A tryptophan lies at the heart of this site, a broad, flat aromatic side chain on a helix, flanked by small alanines and, on a second helix, a tyrosine. It offers a binder a large nonpolar surface with polar residues close by.

The target is a polyketide cyclase from Kribbella, and the sequence shown may be only one domain of it. The binder is a nanobody, which reaches its target mainly through three variable loops, CDR1 to CDR3. Every structure and every effect on binding described here is computed, not measured, so whether any of these designs really binds is unknown.

Target sequence: MTAHQTFTVRHVLEVPPAQVFWAFADPAAKAAWSLGPADWKPHYELDLRVGGHEIFSGGPPGGEVHTIEARYLDVVADERIIYAYDVRVDDTRAVAALATIQFTPTPPGTTITWTEQAAFLHDGDHSLFQRHLRNVVRSLARYLAPA

Starting nanobody: QVQLVESGGGLVQAGGSLRLSCAASGRISDRDAMGWFRQAPGKEREIVGAIFGSIDRTYYADSVRGRVTISRDYAQNTVYLQMNSLKPEDTAVYYCAAIIARKIPGSGATRVTWYWGQGTQVTVSS

Residues are numbered sequentially along each chain as shown. The tryptophan is target Trp22, with target Ala28, Ala29, Ala32 and Tyr143 around it. In the starting model, CDR2 covers this patch, with binder Phe52 on Trp22, Ala32 and Tyr143. CDR3 runs beside a target strand, where binder Val112 and Thr110 pair backbone to backbone with target Tyr44 and Leu46. Each mutant is built on the running best, the best design so far, and replaces it only if its modelled interface is better.

## Mutant 1: p.Ile99Thr, p.Ala101Pro, p.Ala109Val

These three CDR3 mutations go in together, and the modelled interface deteriorates sharply; the starting design remains the running best. There, Ile99 packs against target Ala28 and Ala32, Ala101 grazes Pro27 and Ala28, and Ala109 lightly touches Glu45, Leu46 and Asp47. In the mutant the model finds no placement it can trust, so there are no new contacts to compare. One possible factor is that threonine is more polar than isoleucine and suits an alanine surface less well, but the three mutations cannot be separated.

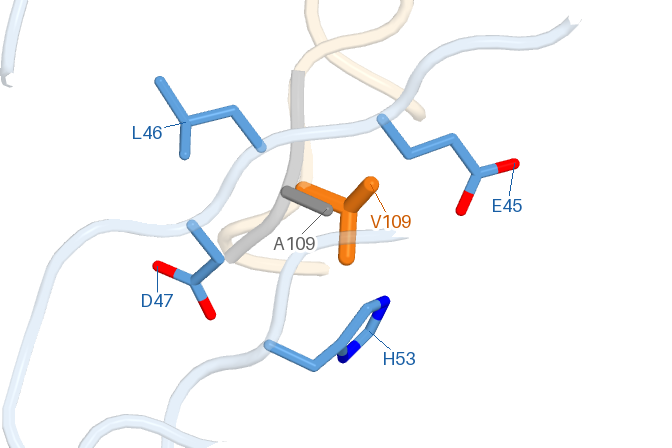
Close-up of p.Ala109Val, with the old side chain in gray, the new one in orange and target residues Glu45, Leu46 and Asp47 in blue. Each close-up shows one of several predicted models, with close polar atoms joined by dashes; the description keeps to bonds found in a majority of the models.

## Mutant 2: p.Ala109Phe

With this single CDR3 mutation, the modelled interface again deteriorates sharply, and the running best stands. Ala109 makes only light contact with target Glu45, Leu46 and Asp47. Once phenylalanine replaces it, the predicted placement is no longer reliable. The likely reason is size: a large aromatic ring probably does not fit where a methyl group sat close to the target.

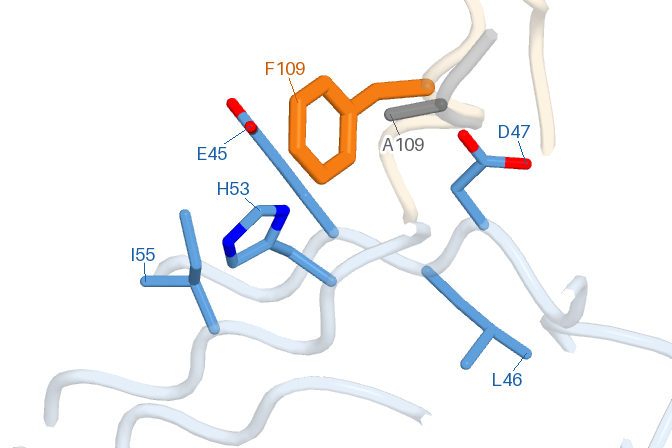
Close-up of p.Ala109Phe beside target residues Glu45, Leu46 and Asp47.

## Mutant 3: p.Phe52Tyr

This CDR2 mutation leaves the modelled interface essentially unchanged, so the running best is kept. Phe52 packs on target Trp22, Ala32 and Tyr143; Tyr52 keeps Ala32 and Tyr143 but loses Trp22. Nearby, binder Tyr59 loses its packing on Tyr143, and Ile99 its packing on Ala28. Tyrosine keeps the aromatic ring, which may be why the cost is so small.

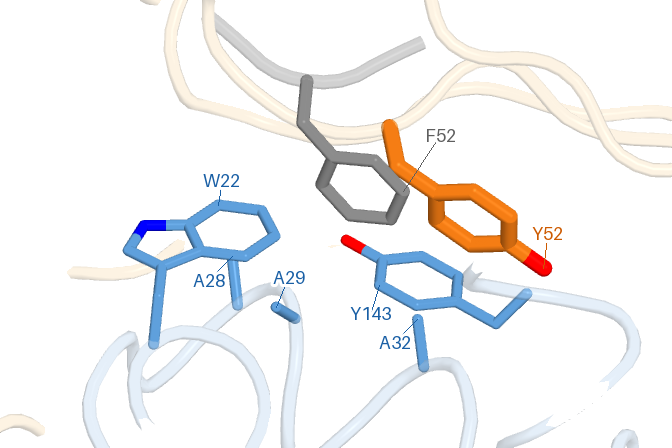
Close-up of p.Phe52Tyr with target residues Trp22, Ala28, Ala29, Ala32 and Tyr143.

## Mutant 4: p.Arg31Tyr, p.Ala101Ile, p.Ala109Asn

One CDR1 mutation joins two in CDR3, and the result is a severe deterioration of the modelled interface. The running best does not change. In it, Arg31 has no steady contact with the target, Ala101 brushes Pro27 and Ala28, and Ala109 brushes Glu45, Leu46 and Asp47. The mutant has no dependable predicted placement. Both alanines give way to larger side chains, so crowding is a reasonable suspicion, though no single mutation can be blamed.

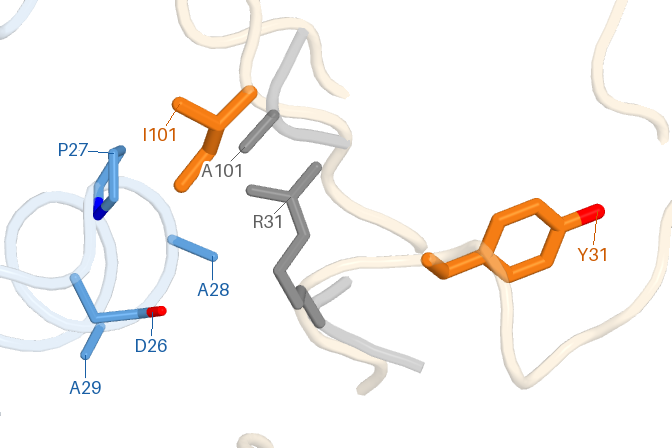
Close-up of p.Ala101Ile and p.Arg31Tyr, laid onto the earlier design's pose, with target residues Asp26, Pro27, Ala28 and Ala29.

## Mutant 5: p.Phe52Met, p.Thr58Leu, p.Gly108Ala

Two CDR2 mutations and one in CDR3 leave the modelled interface about where it was, and the running best carries on. Met52 keeps only Tyr143 of the three target residues that Phe52 packs on. Leu58, like Thr58, merely grazes target Ala147. Ala108 lightly touches Leu46 and Asp47, as Gly108 does, and adds Arg49. The lost packing at position 52 has no visible cost, and the contacts do not say why.

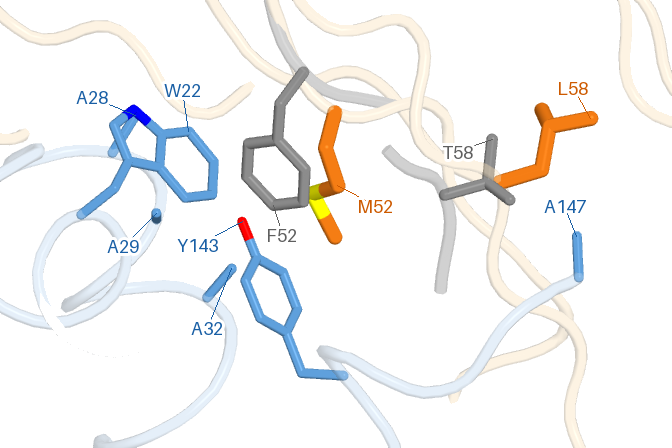
Close-up of p.Phe52Met and p.Thr58Leu with target residues Trp22, Ala32, Tyr143 and Ala147.

## Mutant 6: p.Ile104Val

Here a CDR3 side chain is trimmed, and the modelled interface neither improves nor deteriorates appreciably. The running best is retained. Ile104 packs on target Glu45, whereas Val104 only skims it, as might be expected of a shorter side chain. Binder Arg57 also loses its packing on Leu144. Glu45 is charged, so a nonpolar side chain probably gains little from it in the first place.

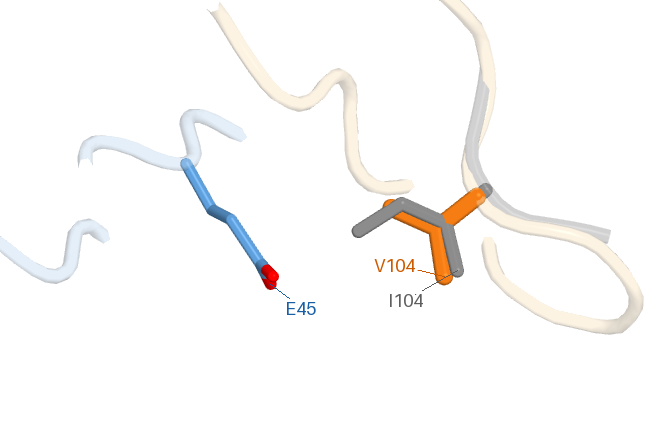
Close-up of p.Ile104Val beside target residue Glu45.

## Mutant 7: p.Thr58Ile

This lone CDR2 mutation has no clear effect on the modelled interface, and the running best stays in place. Thr58 and Ile58 both make only slight contact with target Ala147, near the end of the chain. With so little contact before or after, a neutral result is unsurprising.

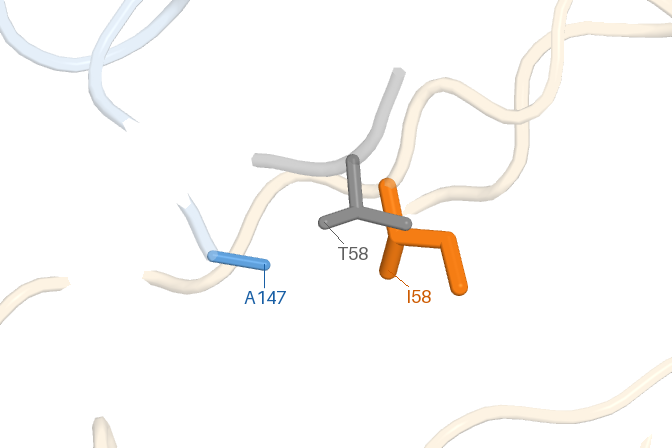
Close-up of p.Thr58Ile beside target residue Ala147.

## Mutant 8: p.Ile55Met

The mutation is in CDR2, and the modelled interface improves; this mutant becomes the running best. Ile55 packs on target Trp22. Met55 keeps that contact and adds Gln19, plausibly because methionine is longer and more flexible. Two hydrogen bonds also appear nearby, from binder Ser54 to Asp26 and from binder Arg57 to Gln19.

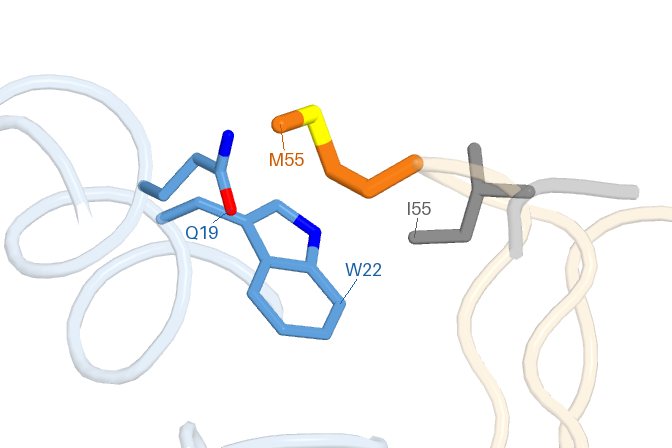
Close-up of p.Ile55Met with target residues Gln19 and Trp22.

## Mutant 9: p.Ser54Val

For this CDR2 mutation, the prediction is a deterioration of the modelled interface, so the Met55 design remains the running best. Ser54 hydrogen-bonds to target Trp22 and Asp26. Val54 still touches both, but only lightly and without a hydrogen bond. Valine's side chain is nonpolar and cannot replace those bonds, which probably explains the loss.

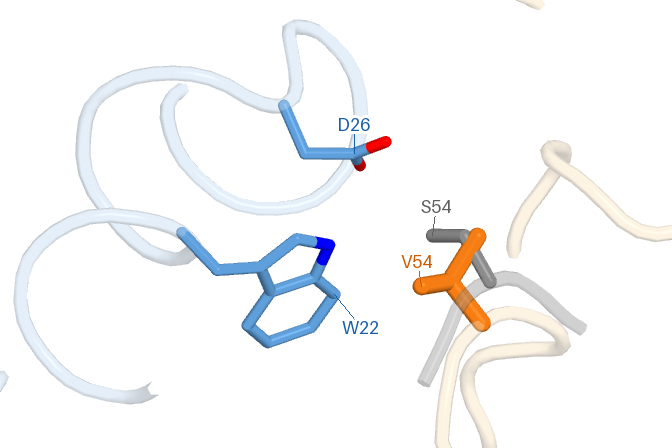
Close-up of p.Ser54Val with target residues Trp22 and Asp26.

## Mutant 10: p.Arg57Lys

Swapping one positively charged CDR2 residue for another leaves the modelled interface nearly level, and the running best is unchanged. Arg57 hydrogen-bonds to target Gln19 and to the backbone of Leu144, and packs on Trp22 and Leu144. Lys57 only grazes Gln19, Tyr143, Leu144 and Ala145, while binder Asp62 loses its packing on Arg142. On contacts alone one would expect a penalty, and its absence is unexplained.

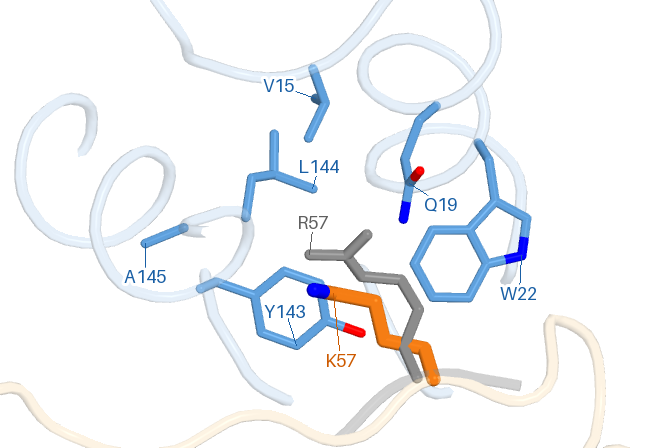
Close-up of p.Arg57Lys with target residues Gln19, Trp22, Tyr143, Leu144 and Ala145.

## Mutant 11: p.Ala33Tyr, p.Arg57Tyr, p.Ala101Gly

These mutations fall in CDR1, CDR2 and CDR3, and together they make the modelled interface deteriorate badly. The running best holds. Tyr33 gains packing on target Ala32 and Tyr143 and a hydrogen bond to Tyr143, where Ala33 only grazed Ala28. Tyr57 keeps Gln19 but loses Trp22 and Leu144, and Gly101 has no steady contact. Meanwhile Phe52 loses Ala32, Ser54 loses its hydrogen bond to Asp26, and Met55 loses Trp22. The bulky Tyr33 may displace CDR2, but the blame cannot be divided.

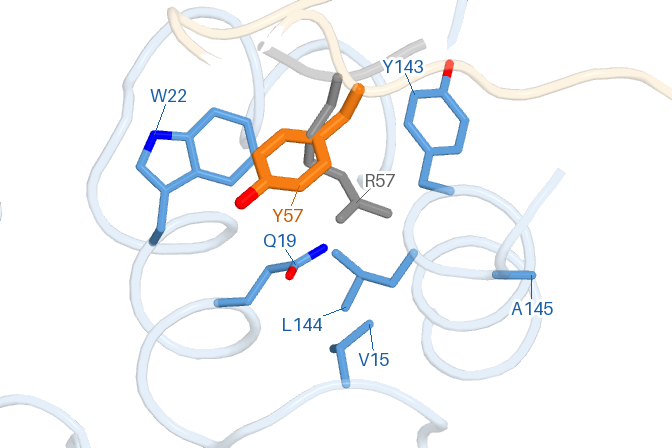
Close-up of p.Arg57Tyr with target residues Gln19, Trp22, Tyr143, Leu144 and Ala145.

## Mutant 12: p.Gly108Ser

With this CDR3 mutation the modelled interface improves, and Ser108 joins Met55 in the running best. Gly108 only brushes target Leu46 and Asp47; Ser108 hydrogen-bonds to Asp47 and Arg49. Binder Ala109 now packs on Asp47, although Asp62 loses Arg142. A small polar side chain beside two charged residues is a likely source of the gain.

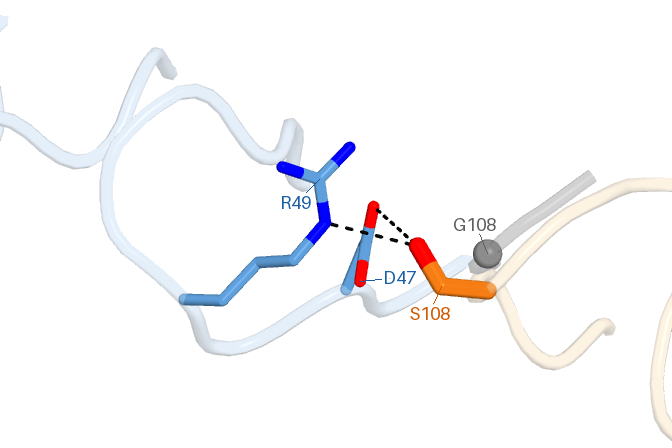
Close-up of p.Gly108Ser with target residues Asp47 and Arg49.

## Mutant 13: p.Thr58Ile

Position 58 in CDR2 is mutated again, now on the newer background, and this time the modelled interface deteriorates. The running best keeps Thr58. That threonine has no steady contact with the target; Ile58 grazes Ala147, while binder Phe52 loses its packing on Trp22. Losing that nonpolar contact may outweigh so slight a gain.

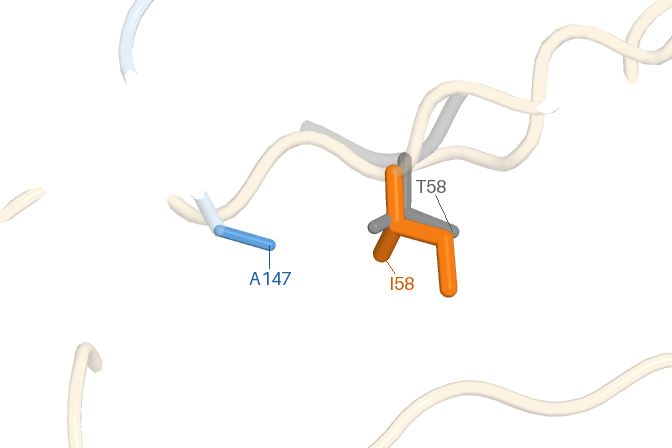
Close-up of p.Thr58Ile, on the newer background, beside target residue Ala147.

## Mutant 14: p.Gly53Pro, p.Arg57His, p.Thr58Ile

Three CDR2 mutations are made at once, the modelled interface improves, and all three enter the running best. Pro53, like Gly53, has no steady target contact. Arg57 packs on target Trp22 and Leu144 and hydrogen-bonds to the backbone of Leu144 and Ala145. His57 packs on Tyr143 and Leu144 and hydrogen-bonds to the backbone of Tyr143. Ile58 grazes Ala147, binder Tyr60 gains packing on Ala147, and Asp62 regains Arg142, while Ile99 loses Ala32. Proline stiffens a chain and may steady the loop, but Pro53 and His57 are never tested apart, so the credit stays shared.

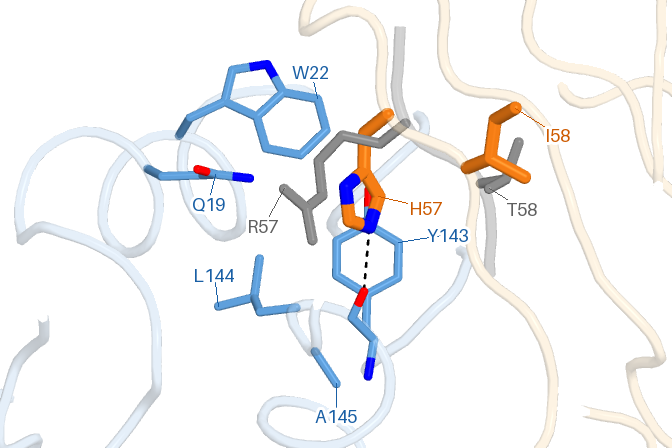
Close-up of p.Arg57His and p.Thr58Ile with target residues Gln19, Trp22, Tyr143, Leu144 and Ala145.

## Mutant 15: p.Phe52Tyr

The tyrosine returns at CDR2 position 52, on a changed background, and the modelled interface deteriorates. Phe52 therefore stays in the running best. Both side chains pack on target Trp22, Ala28, Ala29, Ala32 and Tyr143. Elsewhere, binder His57 loses Leu144, and Trp114 exchanges Ala32 for Leu35. Tyrosine's added hydroxyl may sit less comfortably on this mostly nonpolar patch, though the contacts give only weak support for that.

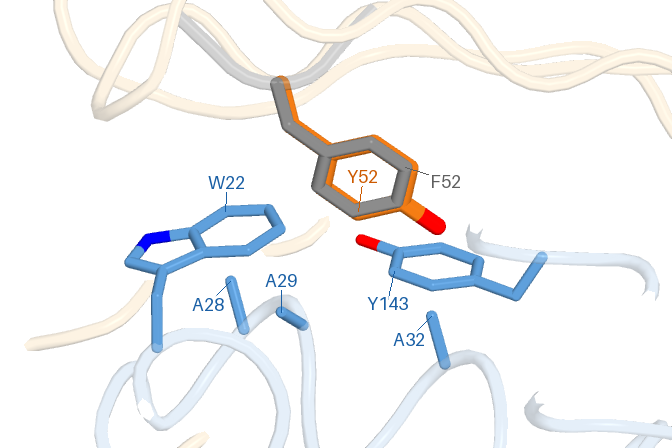
Close-up of p.Phe52Tyr, on the later background, with target residues Trp22, Ala28, Ala29, Ala32 and Tyr143.

## Mutant 16: p.Ile104Tyr

This CDR3 mutation produces no meaningful change in the modelled interface, and the running best keeps Ile104. Ile104 packs on target Glu45; Tyr104 does too, and adds a hydrogen bond to it. Why the extra bond brings no predicted benefit is not clear from the contacts.

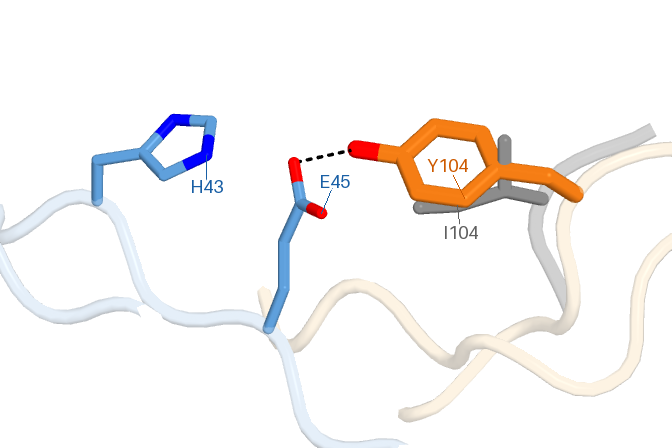
Close-up of p.Ile104Tyr with target residues His43 and Glu45.

## The best design

The overall best is the mutant 14 design, which carries p.Gly53Pro, p.Ile55Met, p.Arg57His, p.Thr58Ile and p.Gly108Ser. Its modelled interface is far better than that of the starting nanobody.

Final sequence: QVQLVESGGGLVQAGGSLRLSCAASGRISDRDAMGWFRQAPGKEREIVGAIFPSMDHIYYADSVRGRVTISRDYAQNTVYLQMNSLKPEDTAVYYCAAIIARKIPGSSATRVTWYWGQGTQVTVSS

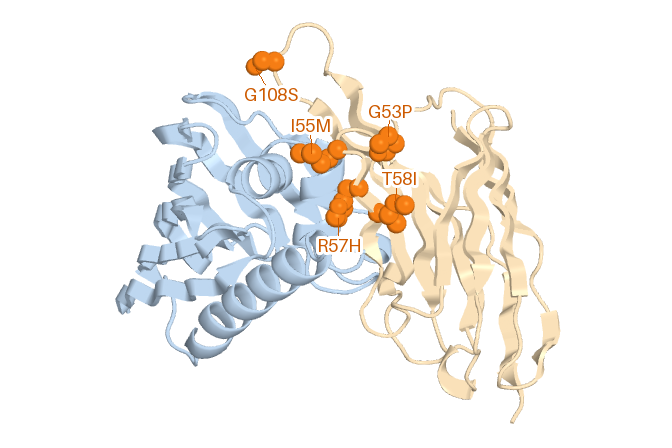
The whole final complex, with the target in pale blue, the binder in pale orange and the side chains that differ from the start as orange spheres.

## What this target wants from a binder

The predictions favor a nonpolar CDR2 centred on target Trp22. Position 52 is best kept as phenylalanine: tyrosine is neutral on one background and harmful on another, and methionine is tested only in company. Position 55 favors a long, flexible methionine that reaches both Trp22 and Gln19. Position 54 needs a small polar side chain such as serine, which can hydrogen-bond to Trp22 and Asp26; valine is a poor substitute.

Position 57 is less settled. Lysine matches arginine, tyrosine appears only in a failed trio, and histidine succeeds only alongside Pro53 and Ile58. Ile58 itself depends on context, being neutral, then harmful, then part of a successful set.

In CDR3, position 108 favors serine, facing target Asp47 and Arg49. Its neighbour at 109 should stay small: phenylalanine alone is very damaging, and valine and asparagine appear only in mutants that fail. Position 104 tolerates isoleucine, valine or tyrosine, so it offers little leverage. Changes at 99 and 101 occur only in failed combinations, which argues for caution rather than a firm rule.

Thr110 and Val112 pair with the target strand through their backbones, and Trp114 packs on nearby alanines. None of the three is mutated here, so their importance is inferred from contacts alone. The broad advice is to cover Trp22 with nonpolar side chains, place small polar ones beside Asp26 and Asp47, and avoid bulk where CDR3 runs close to the strand.